# Exploring a nanobody interface on a dehydrogenase domain

A glutamate stands out in a loop beside a patch of leucines, isoleucines and alanines. This site belongs to our target, the NAD binding domain of a 6-phosphogluconate dehydrogenase family protein from Mycobacteriales.

Target sequence: MCVLGLGLIGGSIMRATAAAGREVFGYNRSVEGAHGARTEGFDASTDLSATLNRAADIEALIVLAVPMPALPNMLAHIRESAPTVR

Starting nanobody: QVQLQESGGGLVAAGGSLRLSCAASGNISRFAAMGWYRQAPGKERELVASISRSGSTNYADSVKGRFTISRDNAKNTVYLAMASLKPEDTAVYYCAAARFPILLIGGEYAEVYNYWGQGTQVTVSS

A model of the two together, with the target as the first chain:
């Protein structure tokens, strides 16, 4: 599972997934959010492109847990992240 | 590298039928979804139909009951069967694929298309 946005909801999803014994990693825009998750022992990054490439490589479910104002930009980044055919 | 190639377009009289095919160079069972978009001259590209990895389908209201999307994983091909064609269906039809399974908060899946074919022209004469 790949969690995009590690605020209150995303952080709770990440913790619940790990507690269920499933592989989880996350992304947060802010260094503070990513650092907070790392200090709890979770795999978190501020590099969206690398996070999306990892999600693609392992066919991870992406969970969008970003605030509503950030959702359009996040969807645009996801749309552009994979190699295009043309 | 994923390549999508459409075929089956052409000129057809109103009320007629066509079947579009989209051949993929990669394993289509690894995509979260595949679909068909169309773009008429001077208009924005719009979703026509999509099919998820699980086989769930979605259709634009303007084509419900007339168009059917289907998938053959063994042939790495997605089809669009178009019936009762209207002049308003005239457009370039694009095959598209979504790389990621994306879950929104609230439990809905999002379809974000990353791969596109070059398109095939469908022209419906009055």
């Amino acid at each position: 599972m790949c969690v995009l946005g590690l605020g209150l909801i995303g952080g709770s999803i990440m913790r619940a997934t790990a507690a269920a014994g499933r592989e989880v990693f996350g992304y947060n825009r802010s260094v503070e959010g990513a650092h907070g998750a790392r200090t709890e022992g979770f795999d978190a990054s501020t590099d969206l492109s690398a996070t999306l490439n990892r999600a693609a490589d392992i066919e991870a479910l992406i969970v969008l847990a970003v605030p509503m104002p950030a959702l359009p930009n996040m969807l645009a980044h996801i749309r552009e992240s994979a190699p295009t055919v043309r | 590298q994923v390549q999508l190639q459409e075929s089956g377009g052409g000129l057809v009289a109103a009320g007629g039928s066509l079947r579009l095919s989209c051949a993929a160079s990669g394993n289509i069972s690894r995509f979260a979804a595949m679909g068909w978009y169309r773009q008429a001259p001077g208009k924005e590209r719009e979703l026509v139909a999509s099919i998820s990895r699980s086989g769930s389908t979605n259709y634009a209201d303007s084509v419900k009951g007339r168009f059917t999307i289907s998938r053959d994983n063994a042939k790495n091909t997605v089809y669009l069967a178009m019936a009762s064609l209207k002049p308003e269906d005239t457009a370039v039809y694009y095959c598209a694929a979504a790389r990621f399974p994306i879950l929104l908060i609230g439990g809905e899946y999002a379809e974000v298309y990353n791969y596109w074919g070059q398109g095939t022209q469908v022209t419906v004469s009055s």

Every structure and binding outcome here is predicted by a computer model, not measured. Numbering runs sequentially along each chain, without an antibody scheme. Replacements are always in the nanobody, and each mutant is made from and compared with the incumbent, the best design so far.

## Mutant 1

Q: In CDR3, P101 and L103 lie against target L61, while V112 touches target I78 and R79. What do P101->Y, L103->F and V112->L bring?

A: A predicted loss. Both aromatics keep L61, Y101 adds target E59, and L112 trades R79 for target L75. These contacts do not explain the decline.

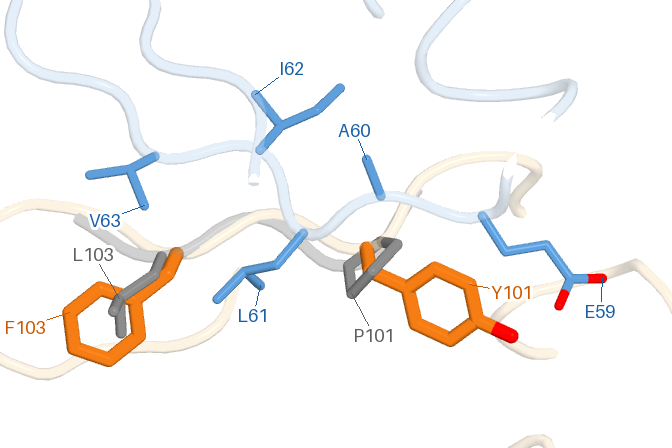
L103->F and P101->Y beside target E59 to V63, with old side chains gray, new ones orange and target residues blue. Each close-up shows one of several predicted models, with close polar atoms joined by dashes; some don't hold up in repeat predictions, and the text doesn't count them.

## Mutant 2

Q: R30 in CDR1 forms a salt bridge with target E59. I102 touches target I62, L64 and I78, and Y115 meets target A82. How do R30->G, I102->L and Y115->K fare?

A: They are strongly disfavored by the calculation, which finds no reliable binding arrangement. Glycine cannot make the salt bridge, but any of the three could be responsible.

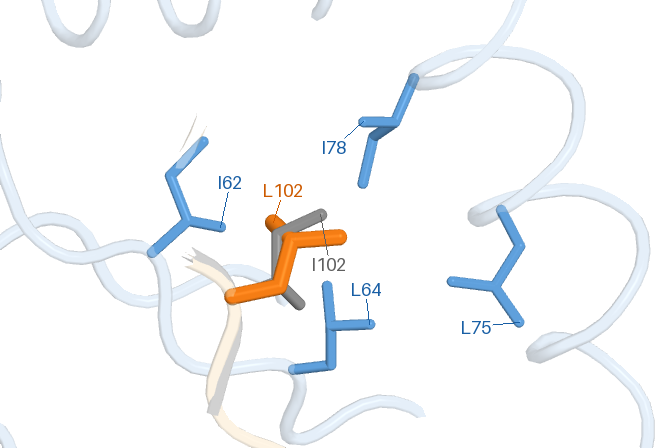
I102->L near target I62, L64, L75 and I78.

## Mutant 3

Q: F100 in CDR3 sits among target L52, A55, A56, I62 and I78. What follows from F100->W?

A: A predicted gain, and a new incumbent. Tryptophan keeps those neighbors, reaches target S81 and P83, and hydrogen-bonds to the L52 backbone. Its larger ring probably fills the pocket better, while supplying an NH donor that phenylalanine lacks.

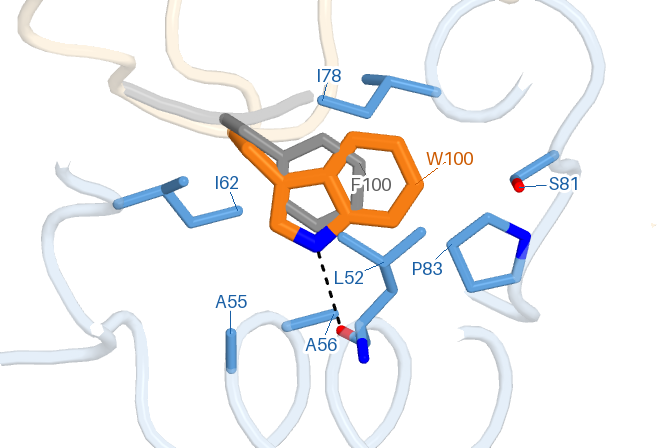
F100->W among target L52, A55, A56, I62, I78, S81 and P83.

## Mutant 4

Q: Farther along CDR3, I105 rests on target I9, L64 and A65. What about I105->Y?

A: The predicted loss is large. Tyrosine keeps I9 and makes a main-chain hydrogen bond with L64, but stops packing against L64 and A65. The ring may be too bulky here.

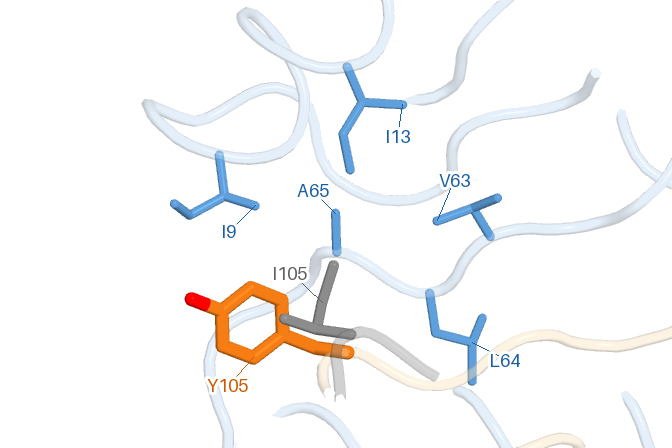
I105->Y near target I9, L64 and A65.

## Mutant 5

Q: W100 bonds to the backbone of target L52, and I102 touches target I62, L64 and I78. Where do W100->F and I102->V lead?

A: To a predicted loss. Phenylalanine gives up that bond and target S81, while the shorter valine misses I78. Both probably loosen the fit.

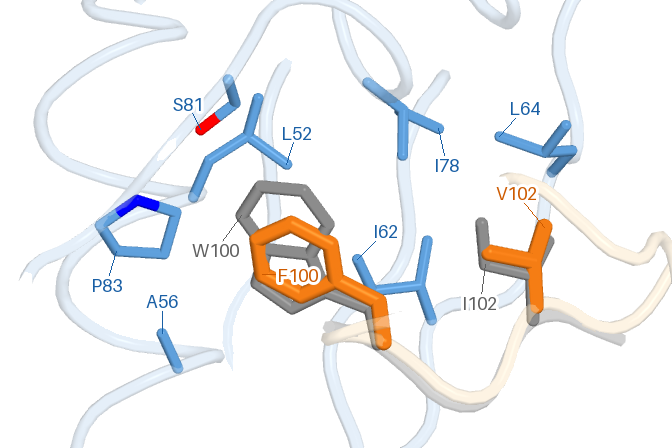
W100->F and I102->V with target L52, I62, L64, I78 and S81.

## Mutant 6

Q: N114 in CDR3 leans on target R79 and hydrogen-bonds to the backbone of target S81. How does N114->G compare?

A: It is disfavored by the calculation. Glycine only grazes target R79, A82 and P83, and contacts shift elsewhere. Asparagine's amide may help position this end of the loop.

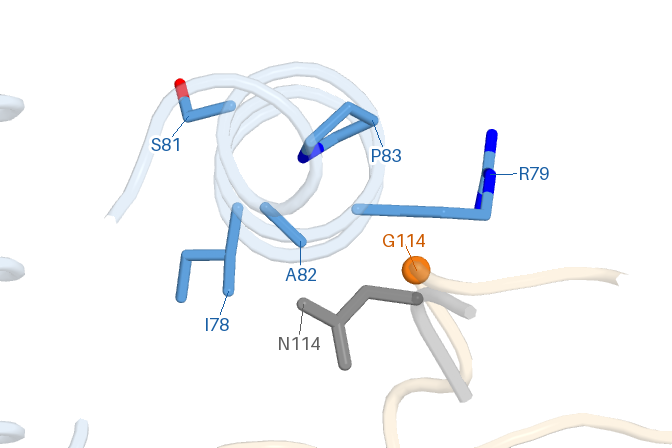
N114->G beside target R79, S81, A82 and P83.

## Mutant 7

Q: N27 in CDR1 brushes target V85 and R86, I105 meets target I9, L64 and A65, and Y113 skims target R79. What comes of N27->G, I105->T and Y113->L?

A: A large predicted loss. Threonine keeps only A65, G27 and L113 remain marginal, and nanobody R30 loses two hydrogen bonds. Glycine might unsettle CDR1, though no replacement is isolated.

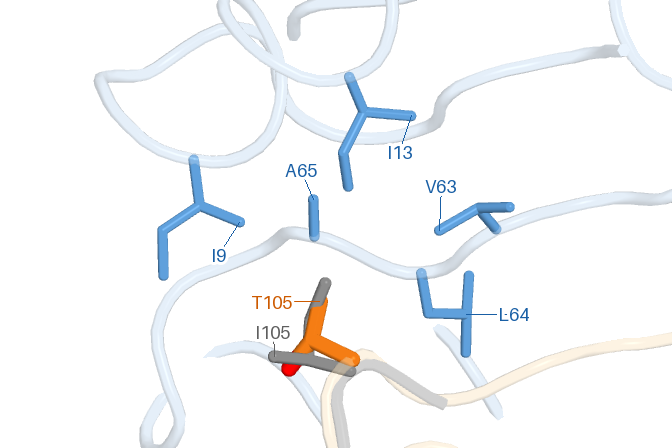
I105->T near target I9, L64 and A65.

## Mutant 8

Q: V112 lies against I78 and R79 on a target helix. What does V112->I do?

A: The prediction is essentially unchanged, so valine stays. Isoleucine also reaches target L75, but the extra contact apparently adds little.

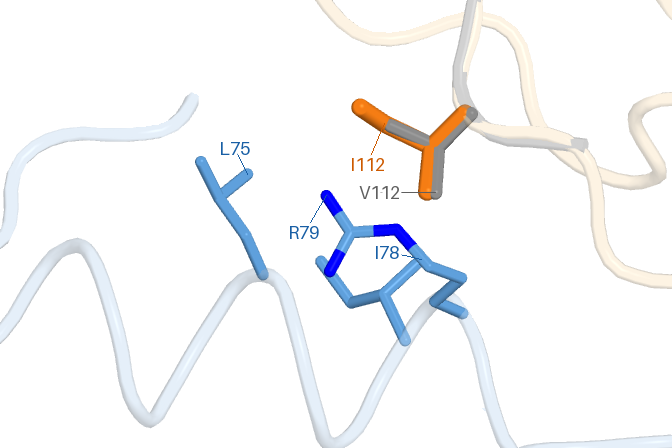
V112->I beside target L75, I78 and R79.

## Mutant 9

Q: I105 contacts target I9, L64 and A65, while N114 engages target R79 and S81. What happens with I105->P and N114->H?

A: The pair is heavily disfavored by the calculation, and the nanobody's placement becomes uncertain. Proline may distort the backbone, or histidine may fit poorly where asparagine sat.

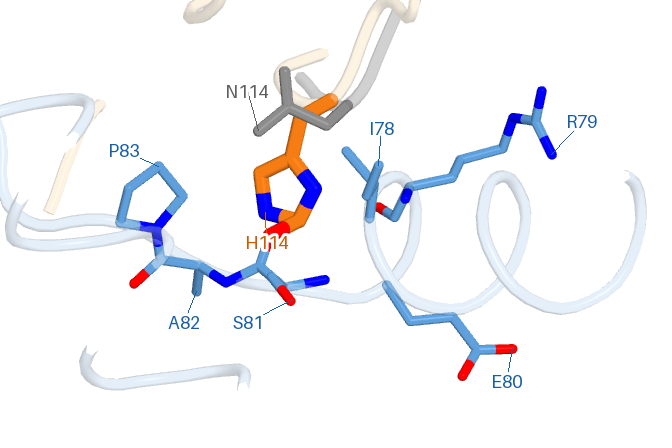
N114->H beside target I78 to P83.

## Mutant 10

Q: Y113 in CDR3 makes glancing contact with target R79. How does Y113->I fare?

A: The calculation returns a near tie, and tyrosine stays. Isoleucine likewise hardly reaches R79, suggesting that this side chain contributes little.

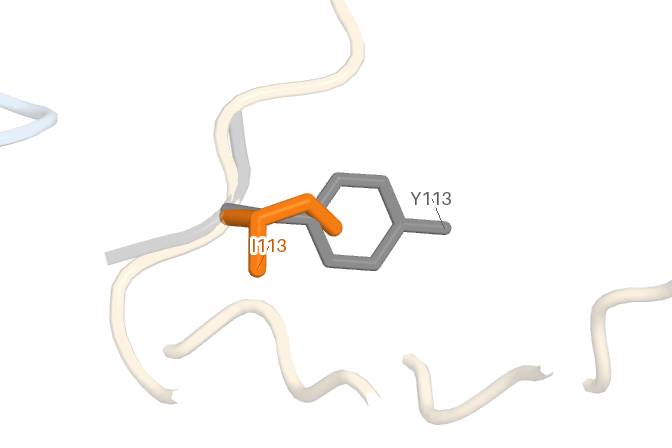
Y113->I, with no target residue close enough to be drawn.

## Mutant 11

Q: I102 nestles among target I62, L64 and I78. What about I102->S?

A: A large predicted loss follows, with no dependable model of the complex. Small, polar serine probably leaves a gap among these hydrophobic side chains, which offer its hydroxyl no partner.

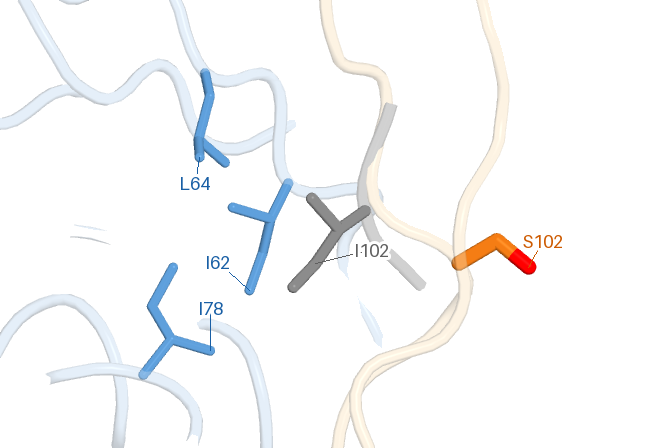
I102->S with target I62, L64 and I78.

## Mutant 12

Q: I105 touches target I9, L64 and A65, and V112 touches target I78 and R79. What do I105->L and V112->W yield?

A: They are strongly disfavored by the calculation, leaving no trustworthy contacts to inspect. Leucine lacks branching next to the backbone, and tryptophan may crowd the target helix. Either could matter.

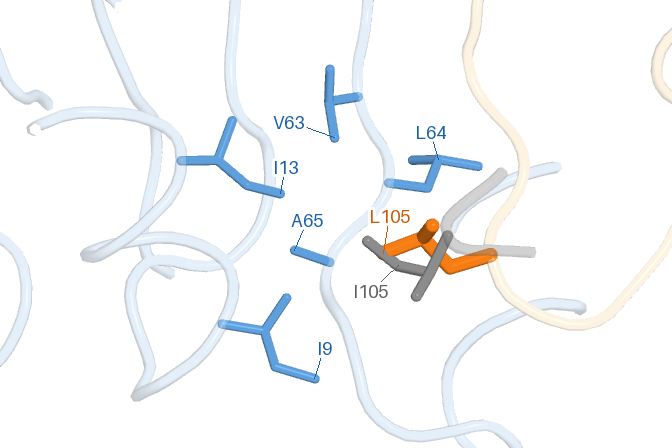
I105->L near target I9, L64 and A65.

## Mutant 13

Q: R30 and CDR2's R53 both form salt bridges with target E59, while P101 rests on target L61. Where do R30->W, R53->Y and P101->Y lead?

A: To a large predicted loss, without a settled binding position. Removing both positive partners of the glutamate is a plausible cause, although Y101 may contribute.

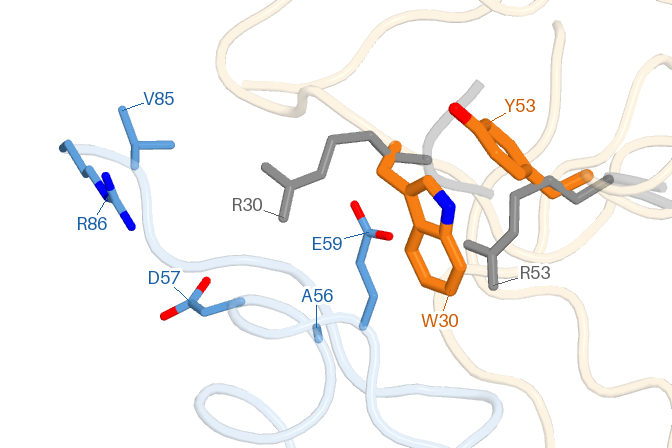
R30->W and R53->Y near target A56, D57, E59, V85 and R86.

## Mutant 14

Q: L103 touches target L61 and V63, and its backbone pairs with target I62 and L64. A110, also in CDR3, has no consistent partner. What do L103->I and A110->L bring?

A: The pair is favored by the calculation and joins W100 in the incumbent. I103 preserves the old contacts, and L110 reaches target L75. Added hydrophobic burial may help, as may isoleucine's preference for an extended backbone; their effects cannot be separated.

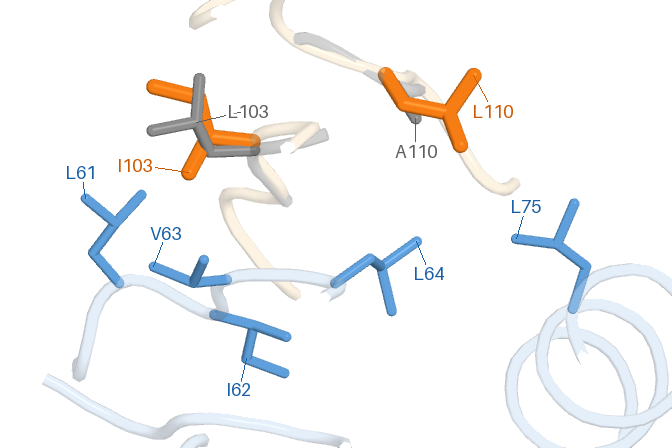
L103->I and A110->L with target L61 to L64 and L75.

## Mutant 15

Q: In CDR3, R99 touches target A56 and V85, I105 target I9, L64 and A65, and Y115 target A82 and P83. R99 and Y115 also hydrogen-bond to the target backbone. What follows from R99->T, I105->T and Y115->I?

A: A predicted gain, and all three are carried forward. T99 meets P83, T105 keeps I9 and A65, and I115 has no lasting contact. This sparser set does not explain the gain. T105 also appeared in the disfavored mutant 7, so the accompanying replacements seem to matter.

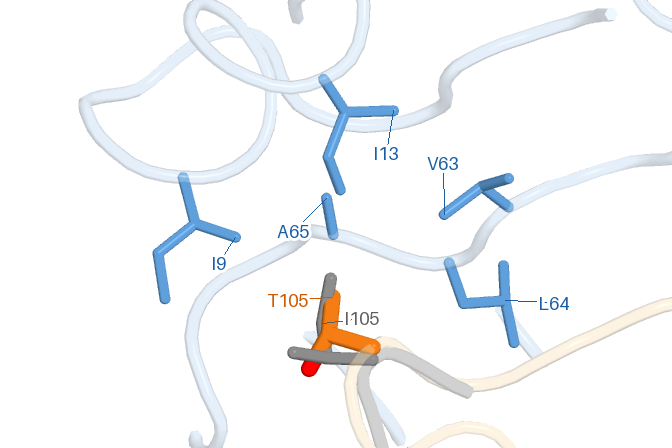
I105->T beside target I9, L64 and A65.

## Mutant 16

Q: R53 now only brushes target E59. What does R53->G do?

A: It gives a predicted loss. Glycine makes no stable contact. Arginine may attract the glutamate from a distance, or glycine may make CDR2 too flexible.

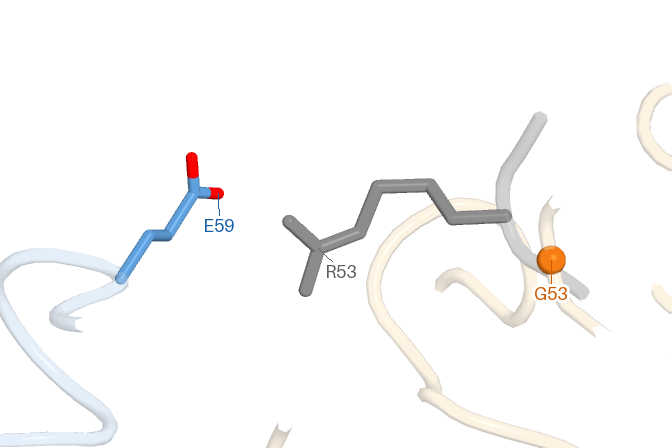
R53->G near target E59.

## Mutant 17

Q: N27 now has no regular target partner, and R53 grazes target E59. How do N27->D and R53->S compare?

A: The predicted loss is large. Neither new residue holds a contact, while R30 loses its bond to target D57 and W100 loses target A55. Both replacements make the nanobody more negative, which may suit the acidic D57 and E59 poorly.

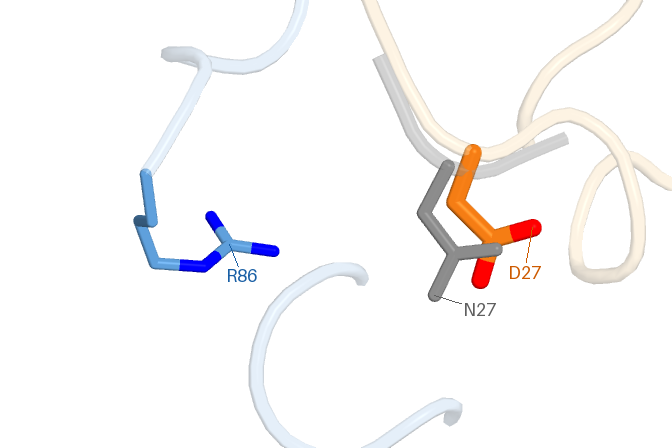
N27->D near target R86.

## What this target wants

The best design is mutant 15, a large predicted gain over the start. It carries R99->T, F100->W, L103->I, I105->T, A110->L and Y115->I.

Final nanobody: QVQLQESGGGLVAAGGSLRLSCAASGNISRFAAMGWYRQAPGKERELVASISRSGSTNYADSVKGRFTISRDNAKNTVYLAMASLKPEDTAVYYCAAATWPIILTGGEYLEVYNIWGQGTQVTVSS

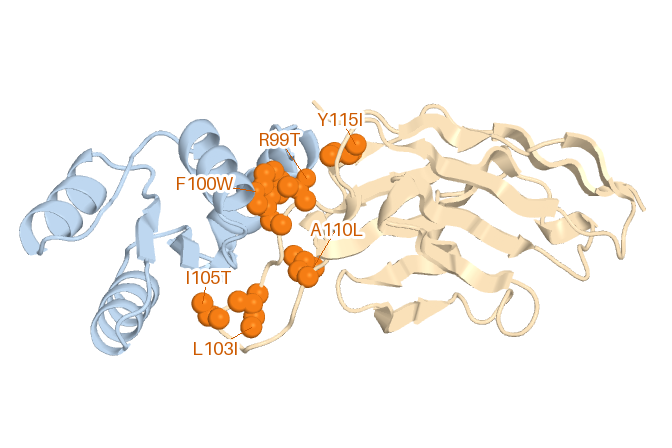
The final complex, with the target pale blue, the nanobody pale orange and side chains that differ from the start as orange spheres.

The predictions favor a largely hydrophobic CDR3 whose backbone, at P101 and I103, pairs with target I62 and L64. Tryptophan at nanobody position 100, combining bulk with a hydrogen bond, is the only replacement favored on its own. Position 102 is best served by isoleucine among the residues tried. Aliphatic L110 and V112 cover target L75 and I78, and N114 supplies an amide for the target backbone.

Around that core, the predictions favor keeping arginines at nanobody positions 30 and 53, near target E59. Position 105 accommodates compact, beta-branched isoleucine or, in the final combination, threonine. Isoleucine is tolerated at 112 or 113.

They argue against serine at 102, tyrosine at 105, glycine at 53 or 114 and, less certainly, a more negative surface facing the target's acidic edge.